Q: The target is nucleoid-associated protein DD621_01170 from the Terrabacteria group: MYNKGFGMGGGNMQNLMRQAQKMQEEMMKQQKEAEEKLANTVLTASSGGGMVTVEITGDKKITAVKIKPEAVDPDDVEMLEDMVQACVNEAITKANELEKELKPNILGGM

The starting binder is a nanobody: QVQLQESGGGLVQAGGSLRLSCAASGSTRRILIMGWYRQAPGKEREFVATIILRRTTKYADSVKGRFTISRDNAKNTVYLQMNSLKPEDTAVYYCAVITVNSGDPRGDFDYWGQGTQVTVSS

In silico complex, binder last:
């Protein structure tokens, strides 16, 4: 009797659980697709007007660092260190911006 | 933010000399490239000289052998020694800098001064 005519609570519960499972599967698929696109997208940052460039993936793997010879002064290594730091920080900022674009429901680049 | 202040301009006879100075102030940490540009009335701004760090200099062909760029990193100041001046050197001279933080891969200068007038009379 409870399984047939009065099962509005039971039938709604099964439908709600199916809807929740489908929603969870779709969210996981969308997140996996975003993560794959992040890993496969290469971004470029530069510092010192192009003296240092960095290539980084959307998931923040640095894949290249390129330094022009005129940016290298053995008597001023600190300037080169500053250029690399600035370039890496800008690369990370770009990767964070791409993550926000691909995952808008995860706000603020937490 | 970097503020640039040029000085040393003025009126000089052809064949004379002037030394321009440009002092940088504000967030002057990590100034990589300093340079000079000039603009005569009715003409486009043109490159004069640049210095990268304290070593690598570049000059426009029209000023090679007559102008010398140098910098004092402790004072965040760039100089342009101008010798054998000609009437065609008459222009407003602008100081410009690129900082380490410049993200523009085209190498455009980040900050510019307001300029100093150089007038070379014949």
């Amino acid at each position: 009797m409870y399984n047939k005519g009065f099962g509005m609570g039971g039938g709604n519960m099964q439908n709600l659980m199916r809807q929740a499972q489908k929603m969870q599967e779709e969210m996981m698929k969308q997140q996996k697709e975003a993560e794959e696109k992040l890993a496969n997208t290469v971004l470029t940052a530069s510092s010192g007007g192009g003296m240092v460039t960095v290539e980084i993936t959307g998931d923040k793997k640095i894949t290249a660092v390129k330094i022009k010879p005129e940016a290298v002064d053995p008597d001023d290594v600190e300037m080169l260190e500053d250029m690399v730091q600035a370039c890496v920080n800008e690369a990370i900022t770009k990767a964070n911006e791409l993550e926000k674009e691909l995952k808008p429901n995860i706000l603020g680049g937490m | 933010q970097v503020q640039l202040q040029e000085s040393g301009g003025g009126l000089v006879q052809a064949g004379g000399s002037l030394r321009l100075s440009c002092a940088a102030s504000g967030s002057t940490r990590r100034i990589l490239i300093m340079g000079w540009y000039r603009q005569a009335p009715g003409k486009e701004r043109e490159f004069v000289a640049t210095i990268i760090l304290r070593r690598t200099t570049k000059y426009a062909d029209s000023v090679k052998g007559r102008f010398t760029i140098s910098r004092d990193n402790a004072k965040n100041t760039v100089y342009l020694q101008m010798n054998s001046l000609k009437p065609e050197d008459t222009a407003v001279y602008y100081c410009a800098v690129i900082t380490v933080n410049s993200g523009d891969p085209r190498g455009d200068f980040d900050y510019w001064g307001q300029g100093t007038q150089v007038t070379v009379s014949s």

How does it sit?

A: The complexes are computer models, so structures and binding outcomes alike are predicted, not measured. In the binder's CDR3 loop, Val100 and Ser102 make backbone hydrogen bonds with the target's Gly48–Gly49 stretch. Binder Leu32, Leu53 and Val100 cover a greasy patch around target Met79 and Met83. Binder Arg30 and Arg55 form salt bridges with target Asp82 and Asp73, respectively.

Q: Which direction does binding move with the binder mutations Leu32→Asn + Ser102→Asn?

A: Sharply upward, by prediction. In CDR1, Asn32 gives up leucine's contact with target Met51 but still meets Gly48, Met79 and Met83, and adds a hydrogen bond to Gly48's backbone. Glycine leaves its backbone accessible, which may suit a small polar partner. Binder Asn102 keeps its backbone bonds and now rests against target Gly49, while binder Arg30 gains a salt bridge to target Glu78. Neither mutation can take sole credit. Both enter the incumbent, the best design so far, from which each round starts.

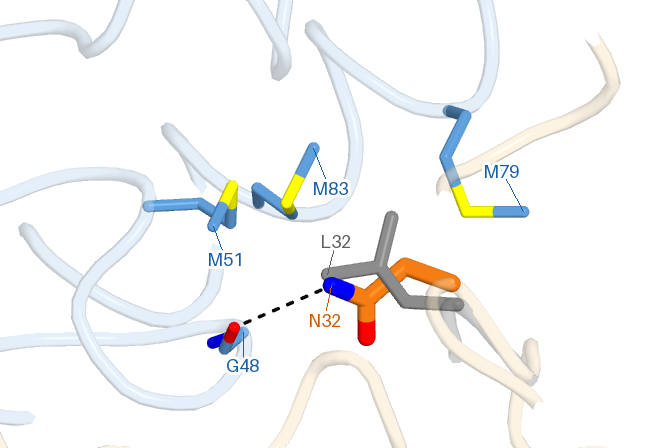
Leu32→Asn near target Gly48, Met79 and Met83, with the old side chain gray, the new orange and target residues blue. Only one of the repeated predictions is pictured each time, with dashes for its possible hydrogen bonds; the text goes by what most predictions agree on, which may be fewer bonds.

Q: Is Ile98→His + Val100→Lys likely to be harmful?

A: Yes, likely very harmful. In the incumbent's CDR3, Ile98 lies against target Gly48, and Val100 against target Asp82 and Met83. The variant cannot be placed reliably, so its contacts are unknown, but burying lysine's charge may be costly.

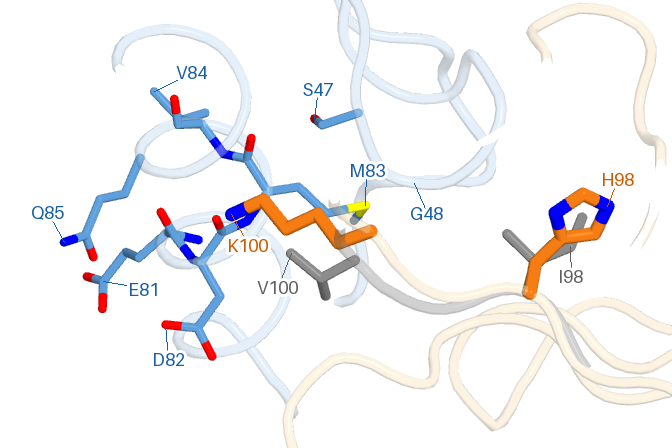
Ile98→His + Val100→Lys laid onto the earlier pose, near target Gly48, Asp82 and Met83.

Q: Is Arg55→Trp + Ile98→Asn an upgrade over the incumbent?

A: No, a predicted downgrade. In CDR2, Trp55 only grazes target Asp73, where arginine makes a salt bridge. Binder Asn98 trades packing against target Gly48 for a hydrogen bond to its backbone. The lost charge pair is a plausible cause.

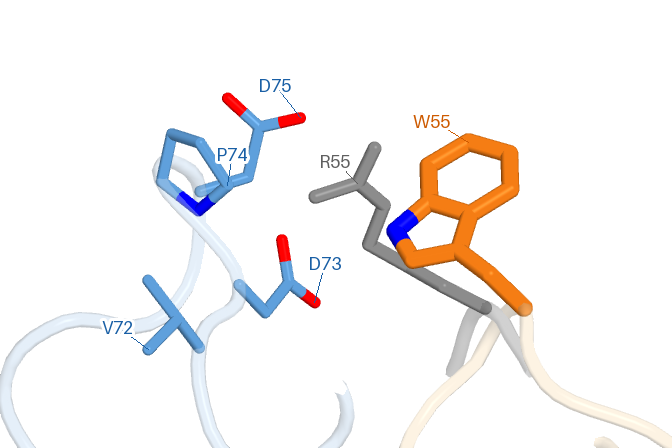
Arg55→Trp beside target Asp73 and Asp75.

Q: Could Arg30→Ser + Leu53→Phe give a tighter hold?

A: No, the modelled hold is much looser. Short, neutral Ser30 loses CDR1's salt bridges to target Glu78 and Asp82. Binder Phe53 keeps target Ala71 and Met79 but swaps Asp73 for Met83. Binder Asn32 and Arg55 also lose packing, suggesting a wider disturbance.

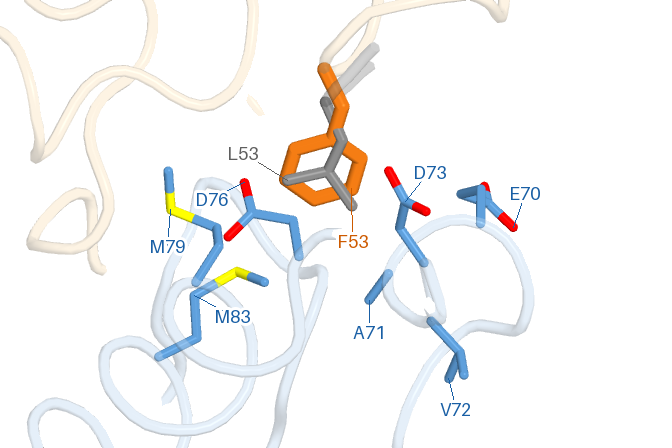
Leu53→Phe among target Ala71, Asp73, Met79 and Met83.

Q: Which way does binding go with Ile31→Ala + Arg55→Gln + Gly107→Ser?

A: Downward, in the prediction. Neutral Gln55 lets go of target Asp73, and Ser107 in CDR3 loses glycine's backbone bond to target Gly49. Binder position 31 only brushes target Met79 either way, so it probably matters less.

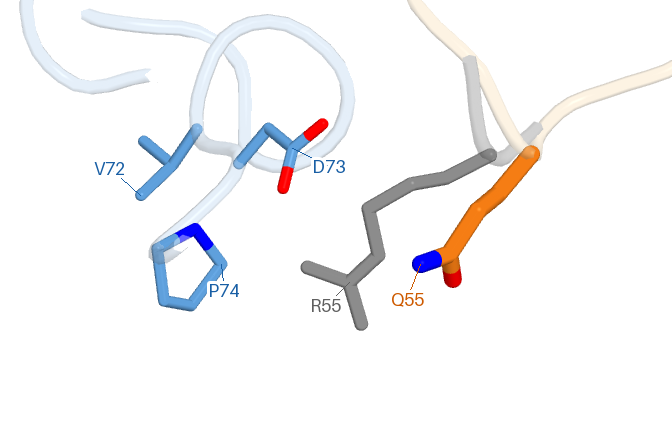
Arg55→Gln beside target Val72, Asp73 and Pro74.

Q: Is Asn32→Ile + Ile52→Pro likely to hurt binding?

A: Yes, a large loss is expected. Ile32's side chain cannot hydrogen-bond to target Gly48, and it no longer reaches Met83. Pro52 loses isoleucine's packing against target Met51 and Glu70. Proline may also distort CDR2, since binder Arg55 and Thr56 lose packing too.

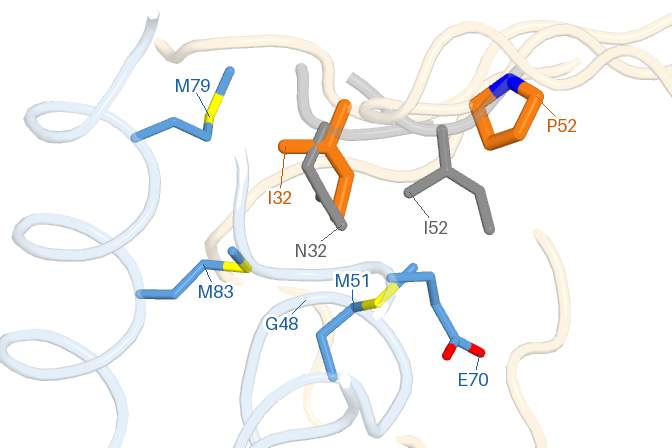
Asn32→Ile + Ile52→Pro near target Gly48, Met51, Glu70 and Met83.

Q: Does Arg30→Gly + Asn102→His + Arg106→Lys upgrade the incumbent?

A: No, it's a steep computed downgrade. Gly30 forfeits the salt bridges to target Glu78 and Asp82, although binder Arg29 picks them up. His102 keeps asparagine's contacts, while Lys106 loses a faint touch on target Gly49 and binder Gly107 loses its bond there. A neighboring arginine apparently cannot rescue this combination.

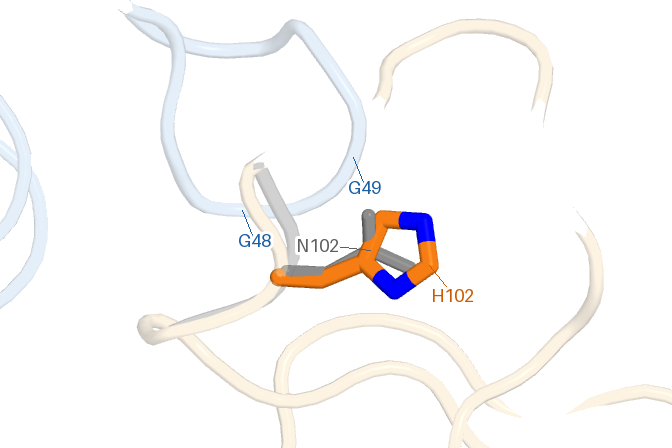
Asn102→His beside target Gly48 and Gly49.

Q: Could Asn32→Leu + Leu53→Trp + Ile98→Trp tighten the grip?

A: No, a far looser grip is predicted. The incumbent's residues fit against target Gly48, Ala71 and Met79, among others, but the variant finds no trustworthy placement. Leucine lacks asparagine's hydrogen-bonding group, and the tryptophans may crowd the site.

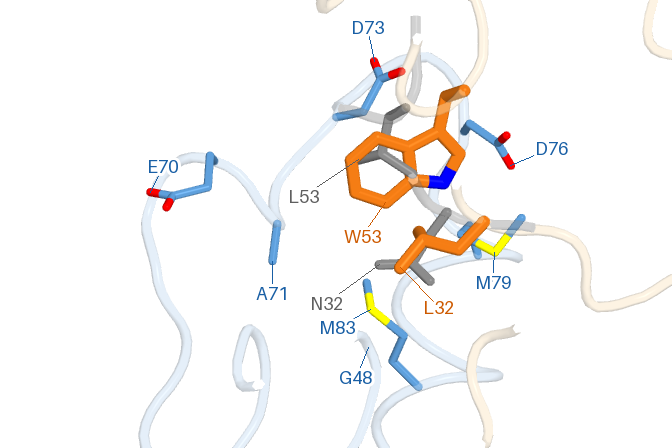
Asn32→Leu + Leu53→Trp near target Gly48, Ala71 and Met79.

Q: Where does binding move with Ile33→His + Thr56→Ser?

A: Downward, as modelled. His33 in CDR1 leans on target Met51, as isoleucine does. Ser56 in CDR2, lacking threonine's methyl group, loses contact with target Glu70. That loss, or a polar ring beside methionine, could be responsible.

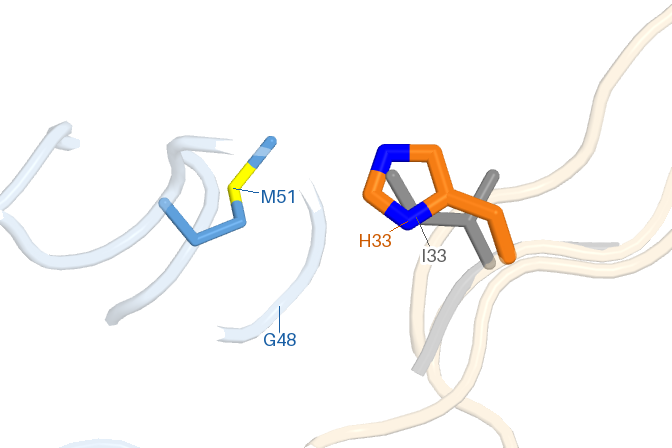
Ile33→His beside target Gly48 and Met51.

Q: Is Thr99→Asp + Asn102→Thr likely to do harm?

A: Yes, likely a great deal. Local contacts don't explain it: position 99 still skims target Gly48 and Gly49, and Thr102 keeps the backbone bonds. Elsewhere, binder Val100 gains target Met79, while binder Arg30 loses its bridge to target Glu78. Added negative charge may suit this acidic site poorly.

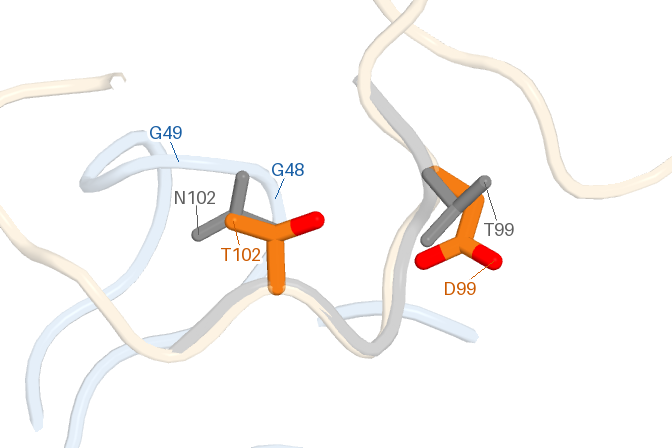
Thr99→Asp + Asn102→Thr beside target Gly48 and Gly49.

Q: Is Leu53→Pro + Gly103→Arg a step up from the incumbent?

A: No, a big predicted step down. In the incumbent, Leu53 nestles against target Ala71, Asp73 and Met79, and Gly103's backbone, in CDR3, bonds to target Ser46. The variant's position is too uncertain to give contacts, though proline may reshape CDR2.

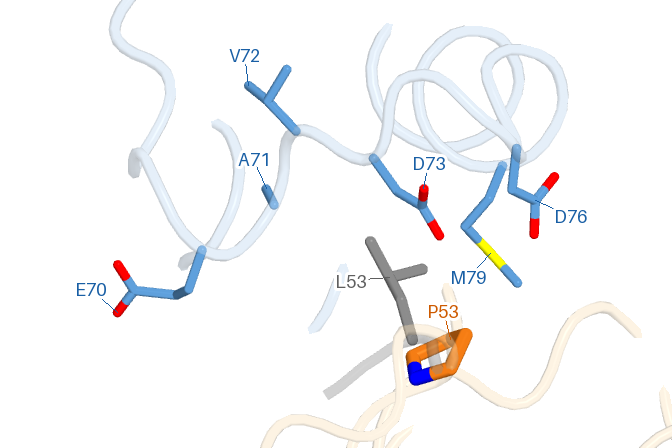
Leu53→Pro among target Ala71, Asp73 and Met79.

Q: Could Ile33→Phe + Arg55→Lys make the hold tighter?

A: No, it is expected to loosen. Phe33 stays against target Met51, but Lys55 hardly reaches target Asp73, suggesting that arginine's length and forked tip matter beyond charge. Binder Arg54 gains a bridge to target Asp76, while binder Asn32, Ile52 and Thr56 lose some packing.

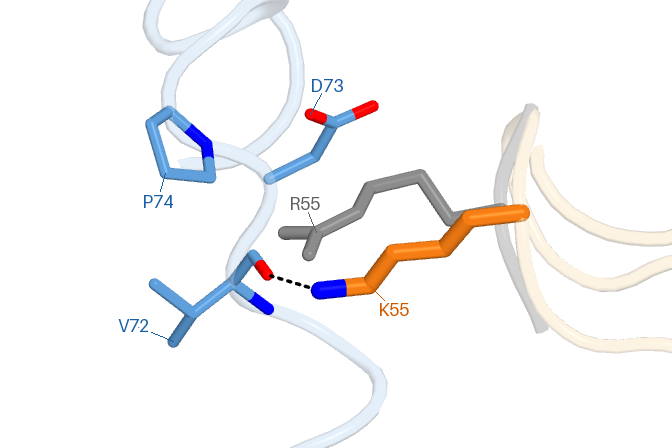
Arg55→Lys beside target Val72, Asp73 and Pro74.

Q: Which direction does Arg30→Asn + Val100→Met + Pro105→Gln take binding?

A: Far downward, by prediction, with no dependable bound arrangement. Asn30 lacks the charge that pairs with target Glu78 and Asp82, and Met100 may overfill valine's place against target Met83. Binder Pro105 has only glancing contacts to lose. The effects cannot be separated.

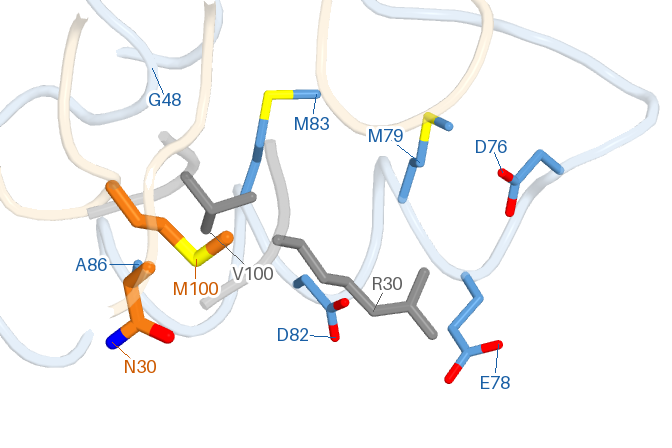
Arg30→Asn + Val100→Met near target Glu78, Asp82 and Met83.

Q: Is Leu53→Asn + Pro105→Tyr likely to be harmful?

A: Yes, likely harmful. Asn53 hydrogen-bonds to the backbone of target Ala71 but surrenders leucine's packing, seemingly a poor trade beside nonpolar target Met79. Tyr105 in CDR3 remains marginal, and binder Gly107 loses its bond to target Gly49.

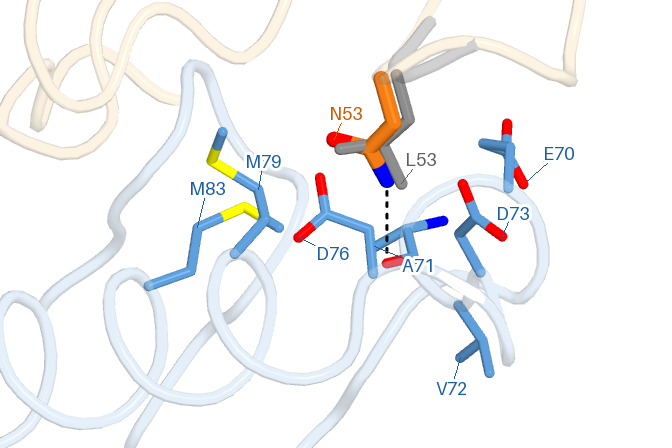
Leu53→Asn among target Ala71, Asp73 and Met79.

Q: Is Leu53→Arg + Arg55→Ile + Gly103→Thr an upgrade?

A: No, a severe predicted downgrade. No convincing complex emerges, so the fate of position 103's bond to target Ser46 is unknown. Putting charge beside target Met79 while removing the partner of target Asp73 plausibly mismatches both spots.

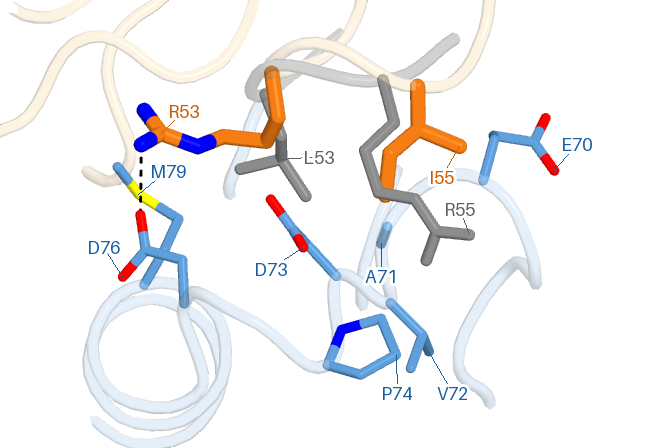
Leu53→Arg + Arg55→Ile near target Ala71, Asp73 and Met79.

Q: Could Arg29→Lys + Asn101→Tyr + Gly103→Tyr give a tighter hold?

A: Yes, a tighter hold is predicted. Tyr101 rests on target Ala86, which asparagine only grazes. Tyr103 keeps the backbone bond to target Ser46 and adds packing against Ser47, Ala86 and Glu90. Binder Val100 loses target Asp82, and position 29 in CDR1 has no stable contact either way. The broad rings probably help by covering more of the target's helix, though no mutation is isolated. All three join the incumbent.

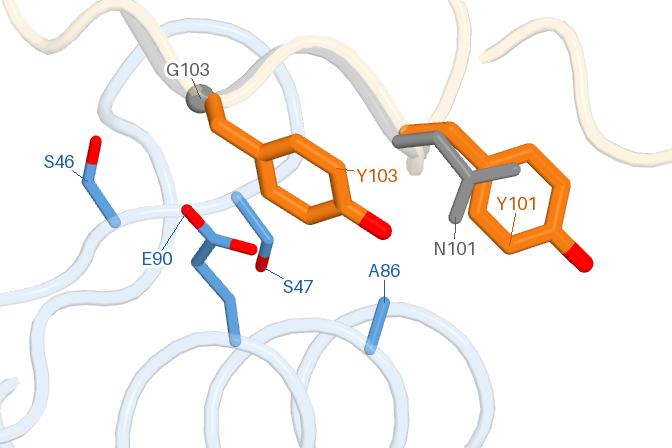
Asn101→Tyr + Gly103→Tyr near target Ser46, Ser47, Ala86 and Glu90.

Q: Which design is best overall?

A: The one carrying Arg29→Lys + Leu32→Asn + Asn101→Tyr + Ser102→Asn + Gly103→Tyr: QVQLQESGGGLVQAGGSLRLSCAASGSTKRINIMGWYRQAPGKEREFVATIILRRTTKYADSVKGRFTISRDNAKNTVYLQMNSLKPEDTAVYYCAVITVYNYDPRGDFDYWGQGTQVTVSS

Its predicted binding is far better than the starting design's, with moderate confidence in the interface.

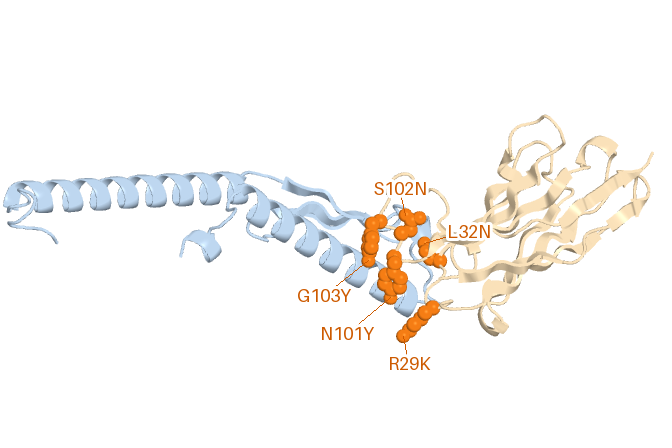
The final complex, with the target pale blue, the binder pale orange and side chains changed from the start as orange spheres.

Q: What does this target want from a binder?

A: The predictions favor arginines facing its acids: binder Arg30 for target Glu78 and Asp82, and binder Arg55 for target Asp73 and Asp75. Around the target's methionines and glycine loop, they favor the binder's aliphatic Ile33, Ile52, Leu53, Ile98 and Val100, with Thr56 against target Glu70. That glycine loop takes hydrogen bonds from binder Asn32's side chain and the backbone at 100 and 102, while tyrosines at 101 and 103 extend the interface toward target Ala86 and Glu90.

They disfavor replacing either arginine, putting proline at 52 or 53, adding bulk or polarity at 53, 98 or 100, and placing an acid at 99. Because every round combines mutations, each preference remains an inference.